Mutations at the interface of a nanobody modelled against a Bacteroidota branching enzyme

The starting design was a 120-residue nanobody that sat against its target using both its CDR loops and a face of its framework. The target was a 1,4-alpha-glucan branching enzyme from Bacteroidota, possibly represented here by a single domain. All complexes were computational models, and the outcomes are predictions drawn from them, not measurements.

Target sequence: METSKQTSNHQQIKQWAEERNGVPTRIKGTGNSTSDGVLRIHFPEHSNADDFEEISWDDFFETFDDKNLNFLYQDEKEDGETSTFHKFVNKD

Starting design: QVQLQESGGGLVQAGGSLRLSCAASGSISGMITVDWDRQAPGKQRELVATISGPRNTLYADSVKGRFTISRDNAKNTVYLQMNSLKPEDTAVYYCNANVLLSSGHYLDYWGQGTQVTVSS

Predicted structure:
Amino acid sequence: METSKQTSNHQQIKQWAEERNGVPTRIKGTGNSTSDGVLRIHFPEHSNADDFEEISWDDFFETFDDKNLNFLYQDEKEDGETSTFHKFVNKD
Amino acid sequence: QVQLQESGGGLVQAGGSLRLSCAASGSISGMITVDWDRQAPGKQRELVATISGPRNTLYADSVKGRFTISRDNAKNTVYLQMNSLKPEDTAVYYCNANVLLSSGHYLDYWGQGTQVTVSS
């Protein structure tokens, strides 16, 4: 993970995702409030959306903060193309 | 306490096959998502395959048609079947999972990695 970046900045995460056509989601059936559930950024060009529930960025970040997460990500692949690699990790 | 244990790595000749396993143990109700990533020496970590929800799978373009991710919910285990292996598949393979605990909480866990080496 030495080449990956980490951030908890909401605008930075949102901008990274939207530049890649990413949509804020949670996995269906994993939440029972706006600040709950298993978060995903879904990229429609890579997979279908059958198991994902689209949520607002506000709800996404409420859950992100409540679960004390950091966002681990890469801007580019090894070949220079745009990367969608990301993980949600617990803050240290 | 939940643990993820990877297994199935090793040395194989090009064209061969390996099956990796990622098994979750402890007081869990299920695995919500499982990712297989890989990292070769001097390279950045990359996603290989994901299974999320009941049937949503995603594969890196470099492995489509050769690798298959599947799950056995009864064993809390996810498999990565790797066929037609190439020297460029040489890497440490990691699983990471979001797990539903018996307590009802969702938590992320990371494996330690298993080495796959494909000789030409």

Residues are numbered sequentially along each chain, without an antibody numbering scheme, and belong to the binder unless assigned to the target. D35 in CDR1 and D37 in the framework formed salt bridges with target K87, which also made a hydrogen bond with N96 in CDR3. I32, N98 and Y106 gathered around target V38, and T33 rested against target R40. CDR2 lay along the target stretch from H46 to F52, while framework residues K43, Q44, R45 and W110 reached the target between Q74 and V89. Each round mutated the best design so far, called the incumbent, and was judged against it.

Round 1 introduced D35K/R55Y/L58P/N96D, which was predicted to impair binding severely. The variant could not be placed reliably on the target, so its new contacts were unknown. D35K put a positive charge where an acid had paired with target K87, making repulsion a plausible cause. However, the same variant altered N96, removed the salt bridge from R55 to target D50 and put a backbone-constraining proline in CDR2.

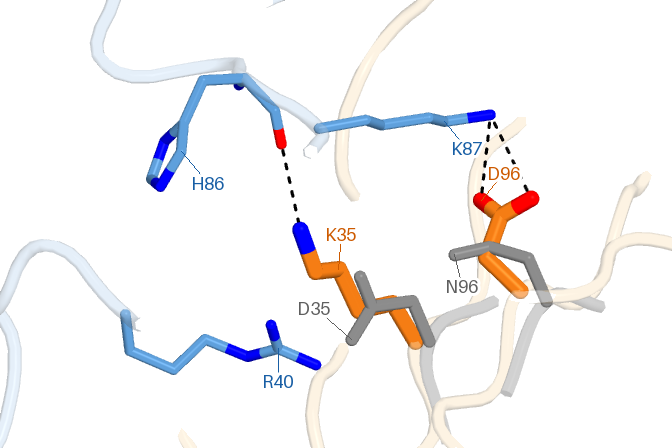
D35K and N96D near target R40, H86 and K87, with old side chains in gray, new ones in orange and target residues in blue. In every panel, a dashed line is a polar contact in that particular model; only those that persist from model to model count as bonds in the text.

With T33S/Y106L in round 2, predicted recognition of the target deteriorated sharply. T33 had leaned on target R40, and the ring of Y106 had covered target T30 and V38. Both replacements were smaller and may have left these surfaces less well covered, although the modelled complex was too uncertain to show it.

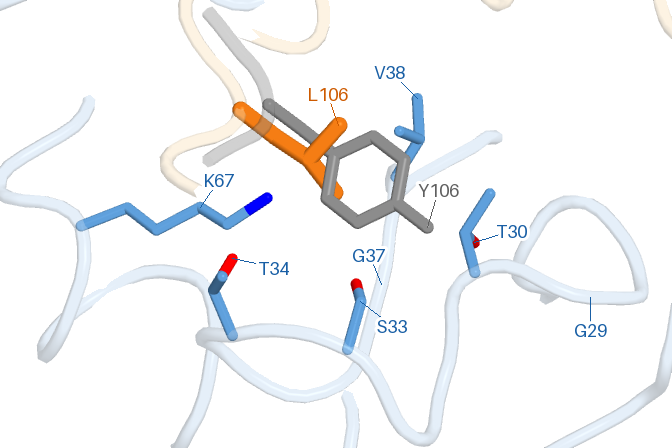
Y106L beside target T30, V38 and K67.

When I32V/Y106A was made in round 3, the binder was predicted to bind worse. V32 kept the hydrophobic contacts of isoleucine with target I27 and V38, whereas A106 only grazed target V38 and K67. N56 also lost touch with target F52. Removing the tyrosine ring with no compensating gain was a likely contributor.

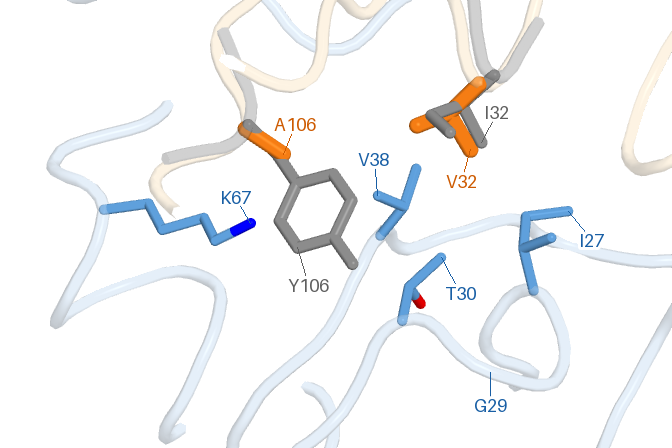
I32V and Y106A among target I27, T30, V38 and K67.

The I32M/R55K/N98K/Y106N variant of round 4 was a weaker predicted binder than the incumbent, and its position on the target was unresolved. It changed I32, N98 and Y106, all neighbours of target V38, along with the arginine paired to target D50. Charged and polar groups may have suited the valine's surroundings poorly, but no single mutation could be blamed.

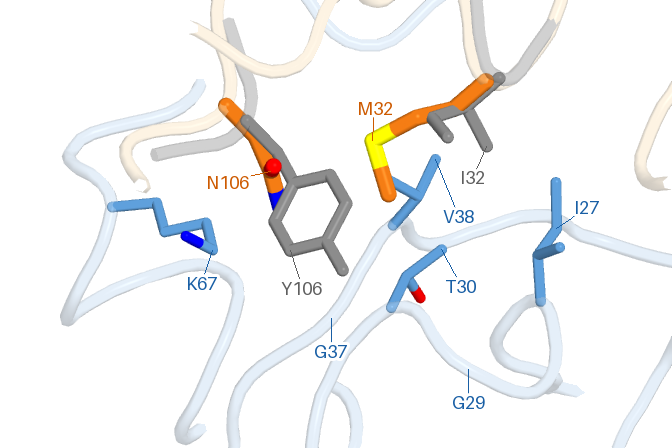
Y106N and I32M near target I27, T30 and V38.

Round 5 examined T33V/R55K/N56K/L58S, which impaired predicted binding. V33 stayed against target R40 and reached target I27, but much of the CDR2 contact fell away. K55 did not keep the salt bridge to target D50 despite retaining the charge, and S58 left target H46 and S47. K56 still touched target D51, without the earlier backbone hydrogen bond or the contact with target F52. New hydrogen bonds from S52 to target D51 and from the Y106 backbone to target K67 apparently did not compensate.

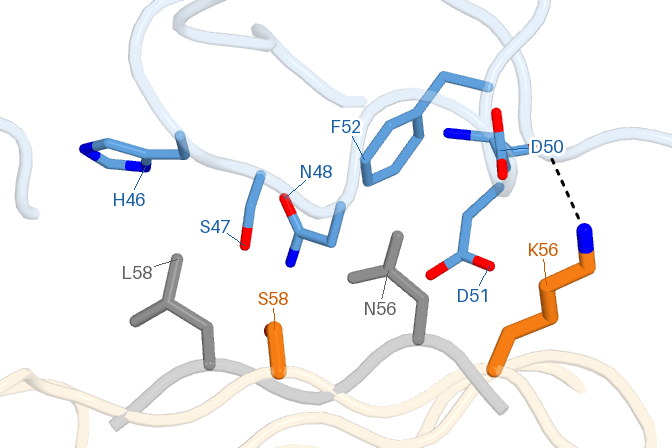
N56K and L58S along target H46, S47, D50, D51 and F52.

After R55G/D108E in round 6, computed recognition deteriorated greatly, and no dependable binding geometry emerged. Glycine could not pair with target D50 and probably loosened CDR2. In CDR3, D108 had only brushed target F88 and N90, so its old contacts said little about the effect of a longer acid.

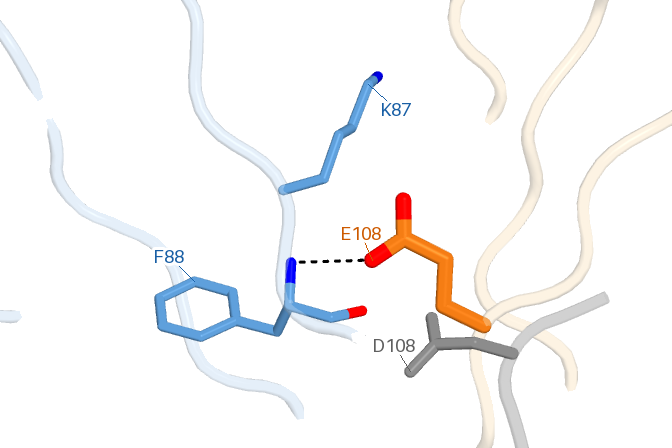
D108E next to target K87 and F88.

With P54G/L58V in round 7, the binder was expected to bind about equally well, and the incumbent was retained. The smaller residues drew back to marginal contact, G54 from target D51 and V58 from target H46 and S47, while T33 gained a hydrogen bond to target R40. Either the weakened contacts mattered little or the new bond offset them.

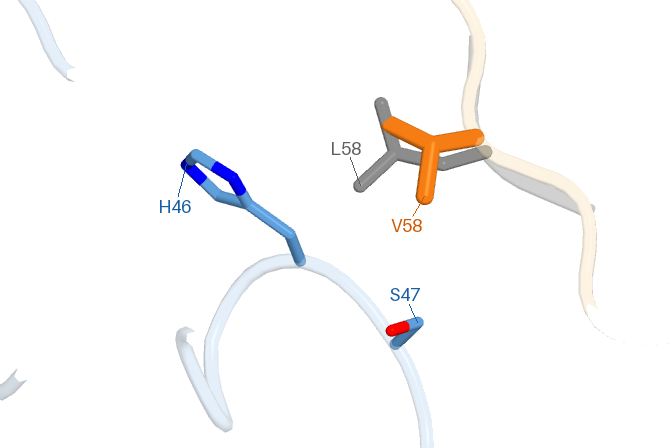
L58V beside target H46 and S47.

The D35S/N56T/N96G/N98L variant of round 8 was predicted to be a far weaker binder, and it had no trustworthy placement. It removed the D35 salt bridge and the N96 hydrogen bond to target K87, and also changed the residues facing target D51 and V38. As in round 1, the result was consistent with that lysine needing its polar partners, though it did not isolate them.

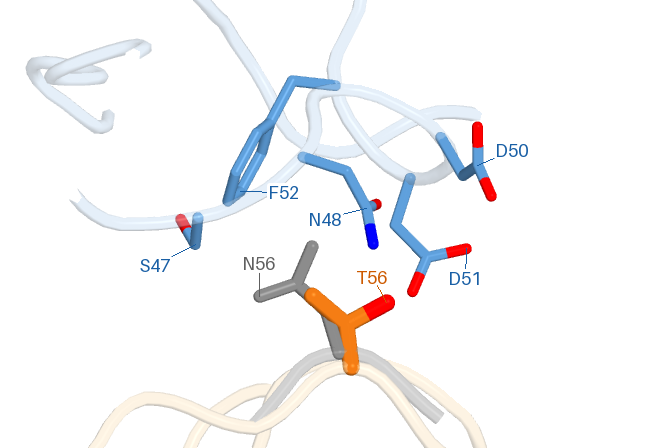
N56T near target D50, D51 and F52, with the variant superimposed on the earlier design's pose.

Round 9 introduced T33E/S52L, which improved predicted binding and became the incumbent. E33 preserved the contact of threonine with target R40 and added a salt bridge, and D108 now paired with that arginine too. S52 had hardly reached the target, whereas L52 settled against target I27, D51 and F52. Complementary charge and a better-filled hydrophobic patch could each have contributed. Together they seemed to outweigh the contacts lost between I32 and target V38, Q44 and the target E78 backbone, and N56 and target F52.

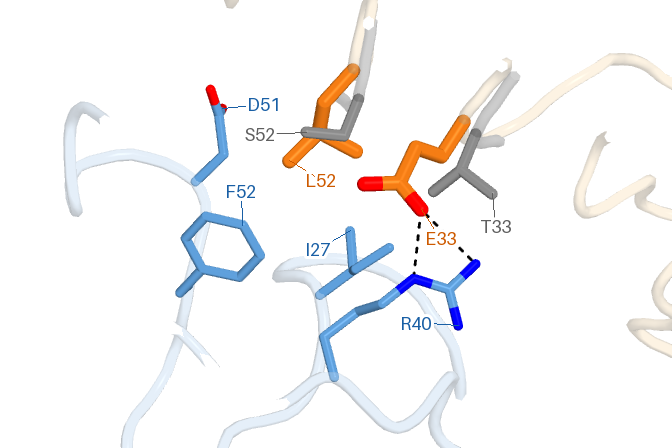
S52L and T33E facing target I27, R40, D51 and F52.

Under E33I/Y106V in round 10, modelled recognition deteriorated. I33 still lay against target R40 but could not pair with its charge, and V106 gave up target T30 and scarcely reached target V38. D35 took up a salt bridge to the arginine as D108 lost its own. I32 shifted to target T30, and both it and L52 left target I27. The loss may therefore have been spread across charge pairing and hydrophobic contact.

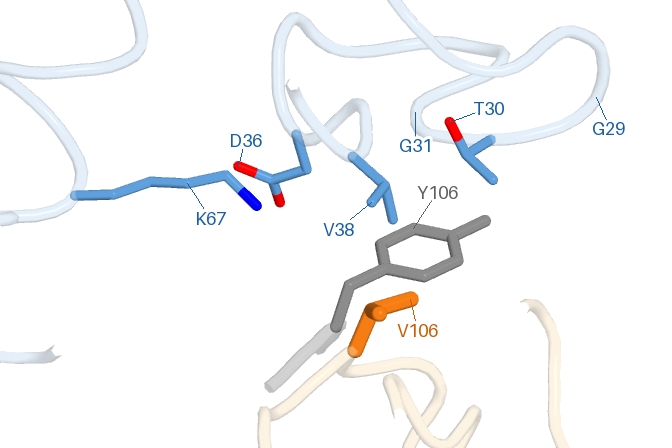
Y106V near target T30, V38 and K67.

When N98F/D108E was made in round 11, the binder was predicted to bind far worse. F98 touched target V38, as asparagine had, without gaining a partner. E108 lost the salt bridge to target R40 and only skimmed target F88, while E33 fitted less closely against the arginine and D37 lost contact with target F85. Two bulkier side chains may have disturbed the fit around the arginine, although these contacts did not fully explain so large a drop.

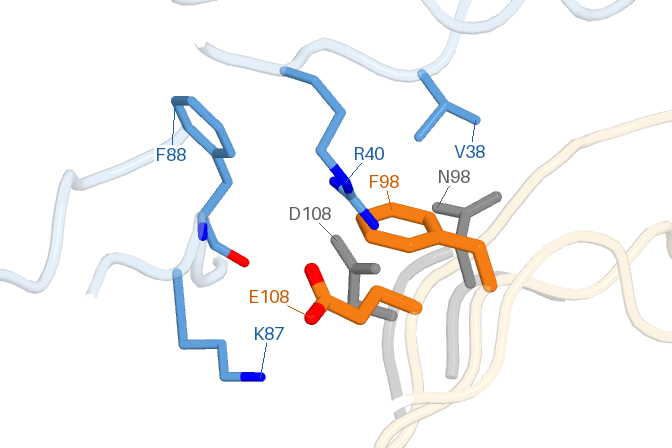
N98F and D108E around target V38, R40, K87 and F88.

The P54S/N98T variant of round 12 was a stronger predicted binder and replaced the incumbent. T98 kept the contact with target V38 and added a hydrogen bond to target R40, a combination suited to threonine's methyl and hydroxyl groups. Position 54 had no persistent contact before or after, so T98 offered the more visible explanation, though serine might have acted through loop shape. The gain came despite looser E33 contact with target R40 and the loss of the bonds from D108 to that arginine and from N96 to target K87.

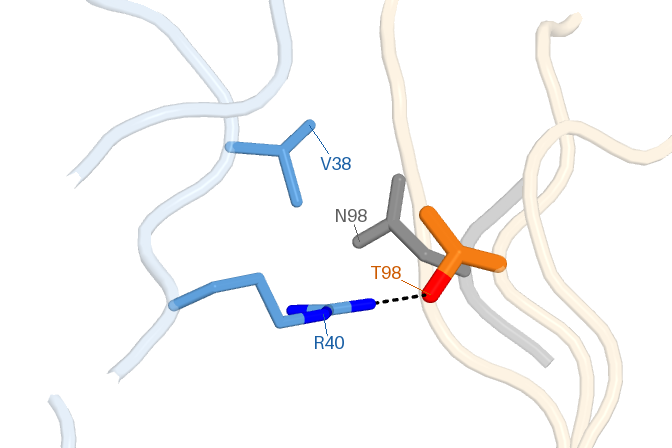
N98T between target V38 and R40.

Round 13 tested T57N/Y106V, which greatly impaired predicted binding. Neither residue at position 57 engaged the target consistently. Y106 had spanned target T30, S35 and V38, and V106 reached only the last of these. The unreplaced surface was the apparent cost, despite a new contact between N56 and target N48, but an indirect effect of T57N remained possible.

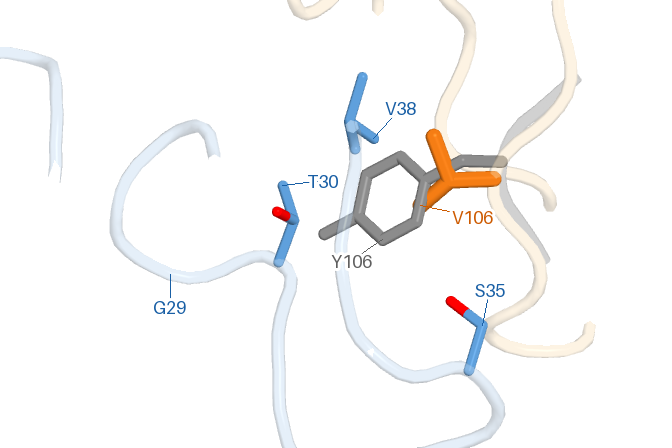
Y106V beside target T30, S35 and V38.

Following I32F/N56T in round 14, predicted recognition deteriorated markedly and the complex could not be modelled with confidence. I32 had rested on target I27, and N56 had formed hydrogen bonds with target D51 and the backbone of target N48. Phenylalanine may have been too bulky for the first site, or threonine too short for the second.

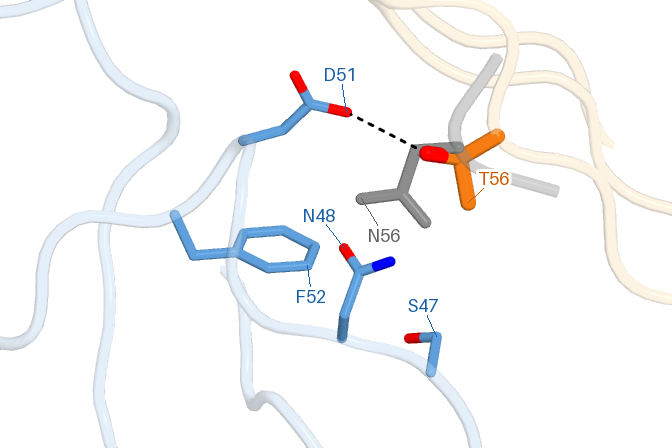
N56T near target S47, N48, D51 and F52.

With E33Y/D35F in round 15, the binder was expected to bind much worse, again without a reliable pose. The two CDR1 acids had formed salt bridges with target R40 and K87 respectively. Large uncharged rings could reproduce neither, which pointed to the value of negative charge opposite this basic surface.

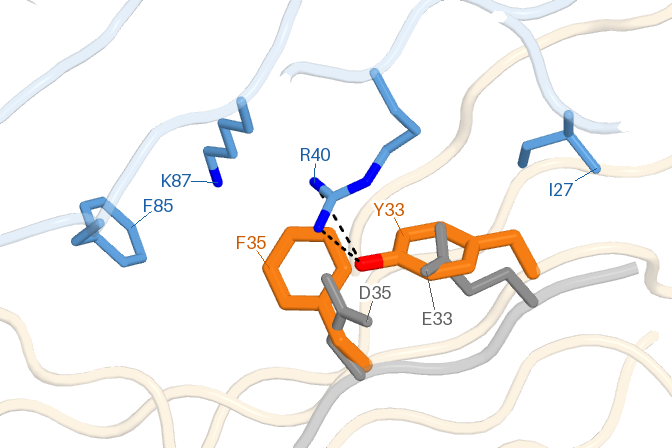
E33Y and D35F opposite target I27, R40, F85 and K87.

In round 16, the E33I/Y106V variant of the newer incumbent was a far weaker predicted binder. I33 exchanged the salt bridge for nonpolar contact with target I27 and R40, and V106 retained target V38 but not T30 or S35. I32 again picked up target T30. This pair had now lost ground in two backgrounds, suggesting that its new contacts were a poor substitute for those removed.

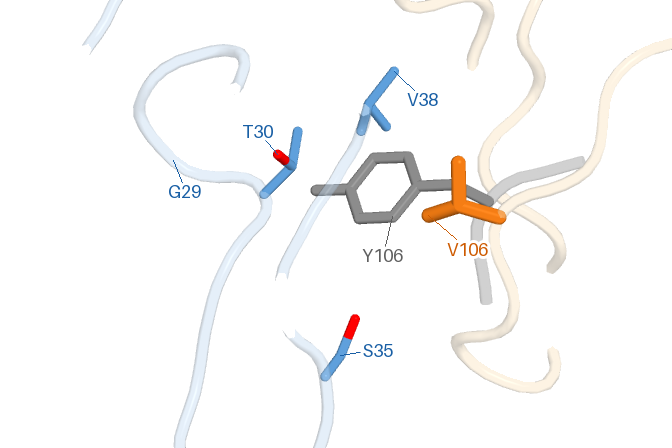
Y106V against target G29, T30, S35 and V38.

Round 17 combined L52V/T98E/G104K/D108E, which impaired predicted binding. The shorter V52 kept target I27 and D51 but no longer reached target F52. K104 lost the faint contact of glycine with target T34, and E108 merely brushed target F88. In contrast, E98 stayed on target V38 and turned the hydrogen bond with target R40 into a salt bridge, while E33 drew closer to that arginine and N96 regained its bond to target K87. The contacts explained the decline only in part, and an added salt bridge was evidently no guarantee of improvement.

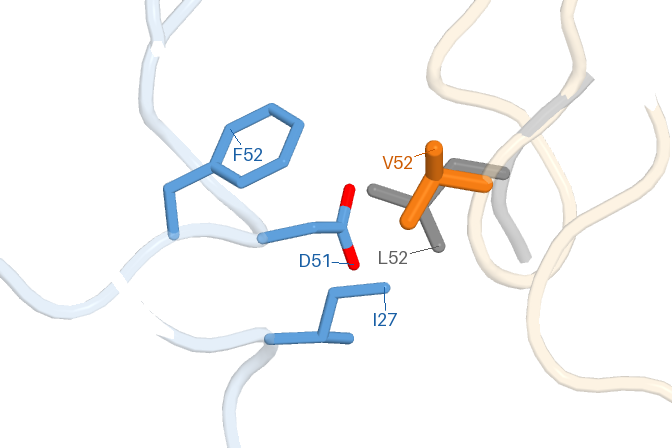
L52V beside target I27, D51 and F52.

With G104L/D108I in round 18, computed recognition deteriorated. Both CDR3 positions had been marginal, and both gained contact: the L104 backbone formed a hydrogen bond with target T34, and I108 lay against target F88. Hydrogen bonds also returned from Q44 to the target E78 backbone and from N96 to target K87. These changes did not account for the outcome, though replacing glycine may have strained the loop.

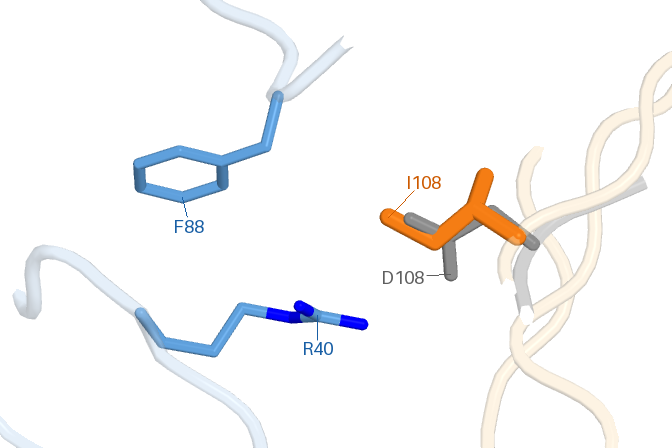
D108I near target R40 and F88.

When V34T/L58N/Y106A/D108F was made in round 19, the binder was predicted to bind better, and this variant became the incumbent. D108 had only grazed target R40 and F88, whereas F108 lay against target K87 and V89 and formed a backbone hydrogen bond with target N90. An aromatic ring suits the nonpolar stem of a lysine and a neighbouring valine. N96 also made a hydrogen bond and close contact with target K87, and I32 reached target T30. Position 34 remained out of regular contact, and N58 and A106 kept only slight contact with their target neighbours. The new hold on the target strand was thus the likeliest source of the gain, although D108F was never tested alone. The tyrosine at 106 was dispensable in this combination.

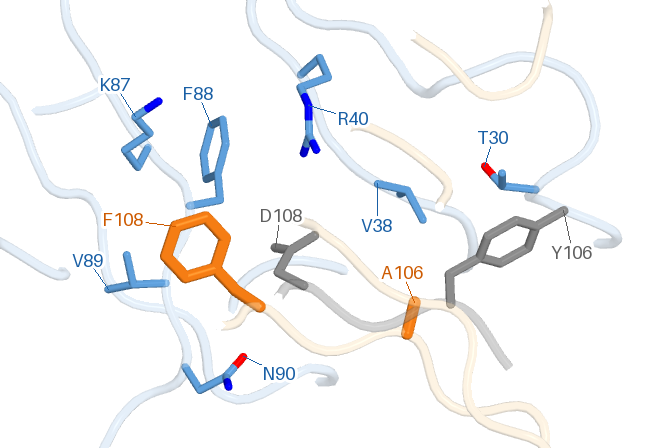
D108F and Y106A with target T30, V38, R40 and the stretch from K87 to N90.

That incumbent was the best design overall, carrying T33E/V34T/S52L/P54S/L58N/N98T/Y106A/D108F from rounds 9, 12 and 19. Its interface was modelled with confidence, and it was predicted to bind far better than the starting design.

Final design: QVQLQESGGGLVQAGGSLRLSCAASGSISGMIETDWDRQAPGKQRELVATILGSRNTNYADSVKGRFTISRDNAKNTVYLQMNSLKPEDTAVYYCNATVLLSSGHALFYWGQGTQVTVSS

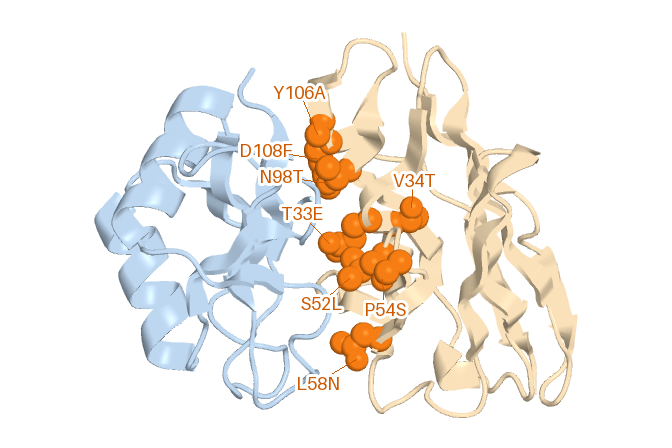
The whole final complex, with the target in pale blue, the binder in pale orange and side chains that differ from the start as orange spheres.

Taken together, the predictions favored a binder that met the target's two basic strand residues, R40 and K87, with acids and small polar groups. E33 and T98 served the arginine, and D35, D37 and N96 served the lysine. Around them, the favored side chains were nonpolar: isoleucine at 32 against target I27, T30 and V38, leucine at 52 beside target D51, and phenylalanine at 108 against target K87 and V89. S54 and N56 supplied hydrogen bonds to target D51 in the final model. The framework contacts of K43, Q44, R45 and W110 persisted, but their importance was untested because they were never mutated.

The predictions disfavored variants that removed the acids at 33 or 35, replaced I32, R55, N56 or G104, or put a long or bulky residue at 98 or glutamate at 108. Shrinking Y106 came out ahead only in the combination that included F108, whereas positions 54 and 58 tolerated some substitution. Because every round changed several residues, these preferences apply most securely to the combinations in which they arose.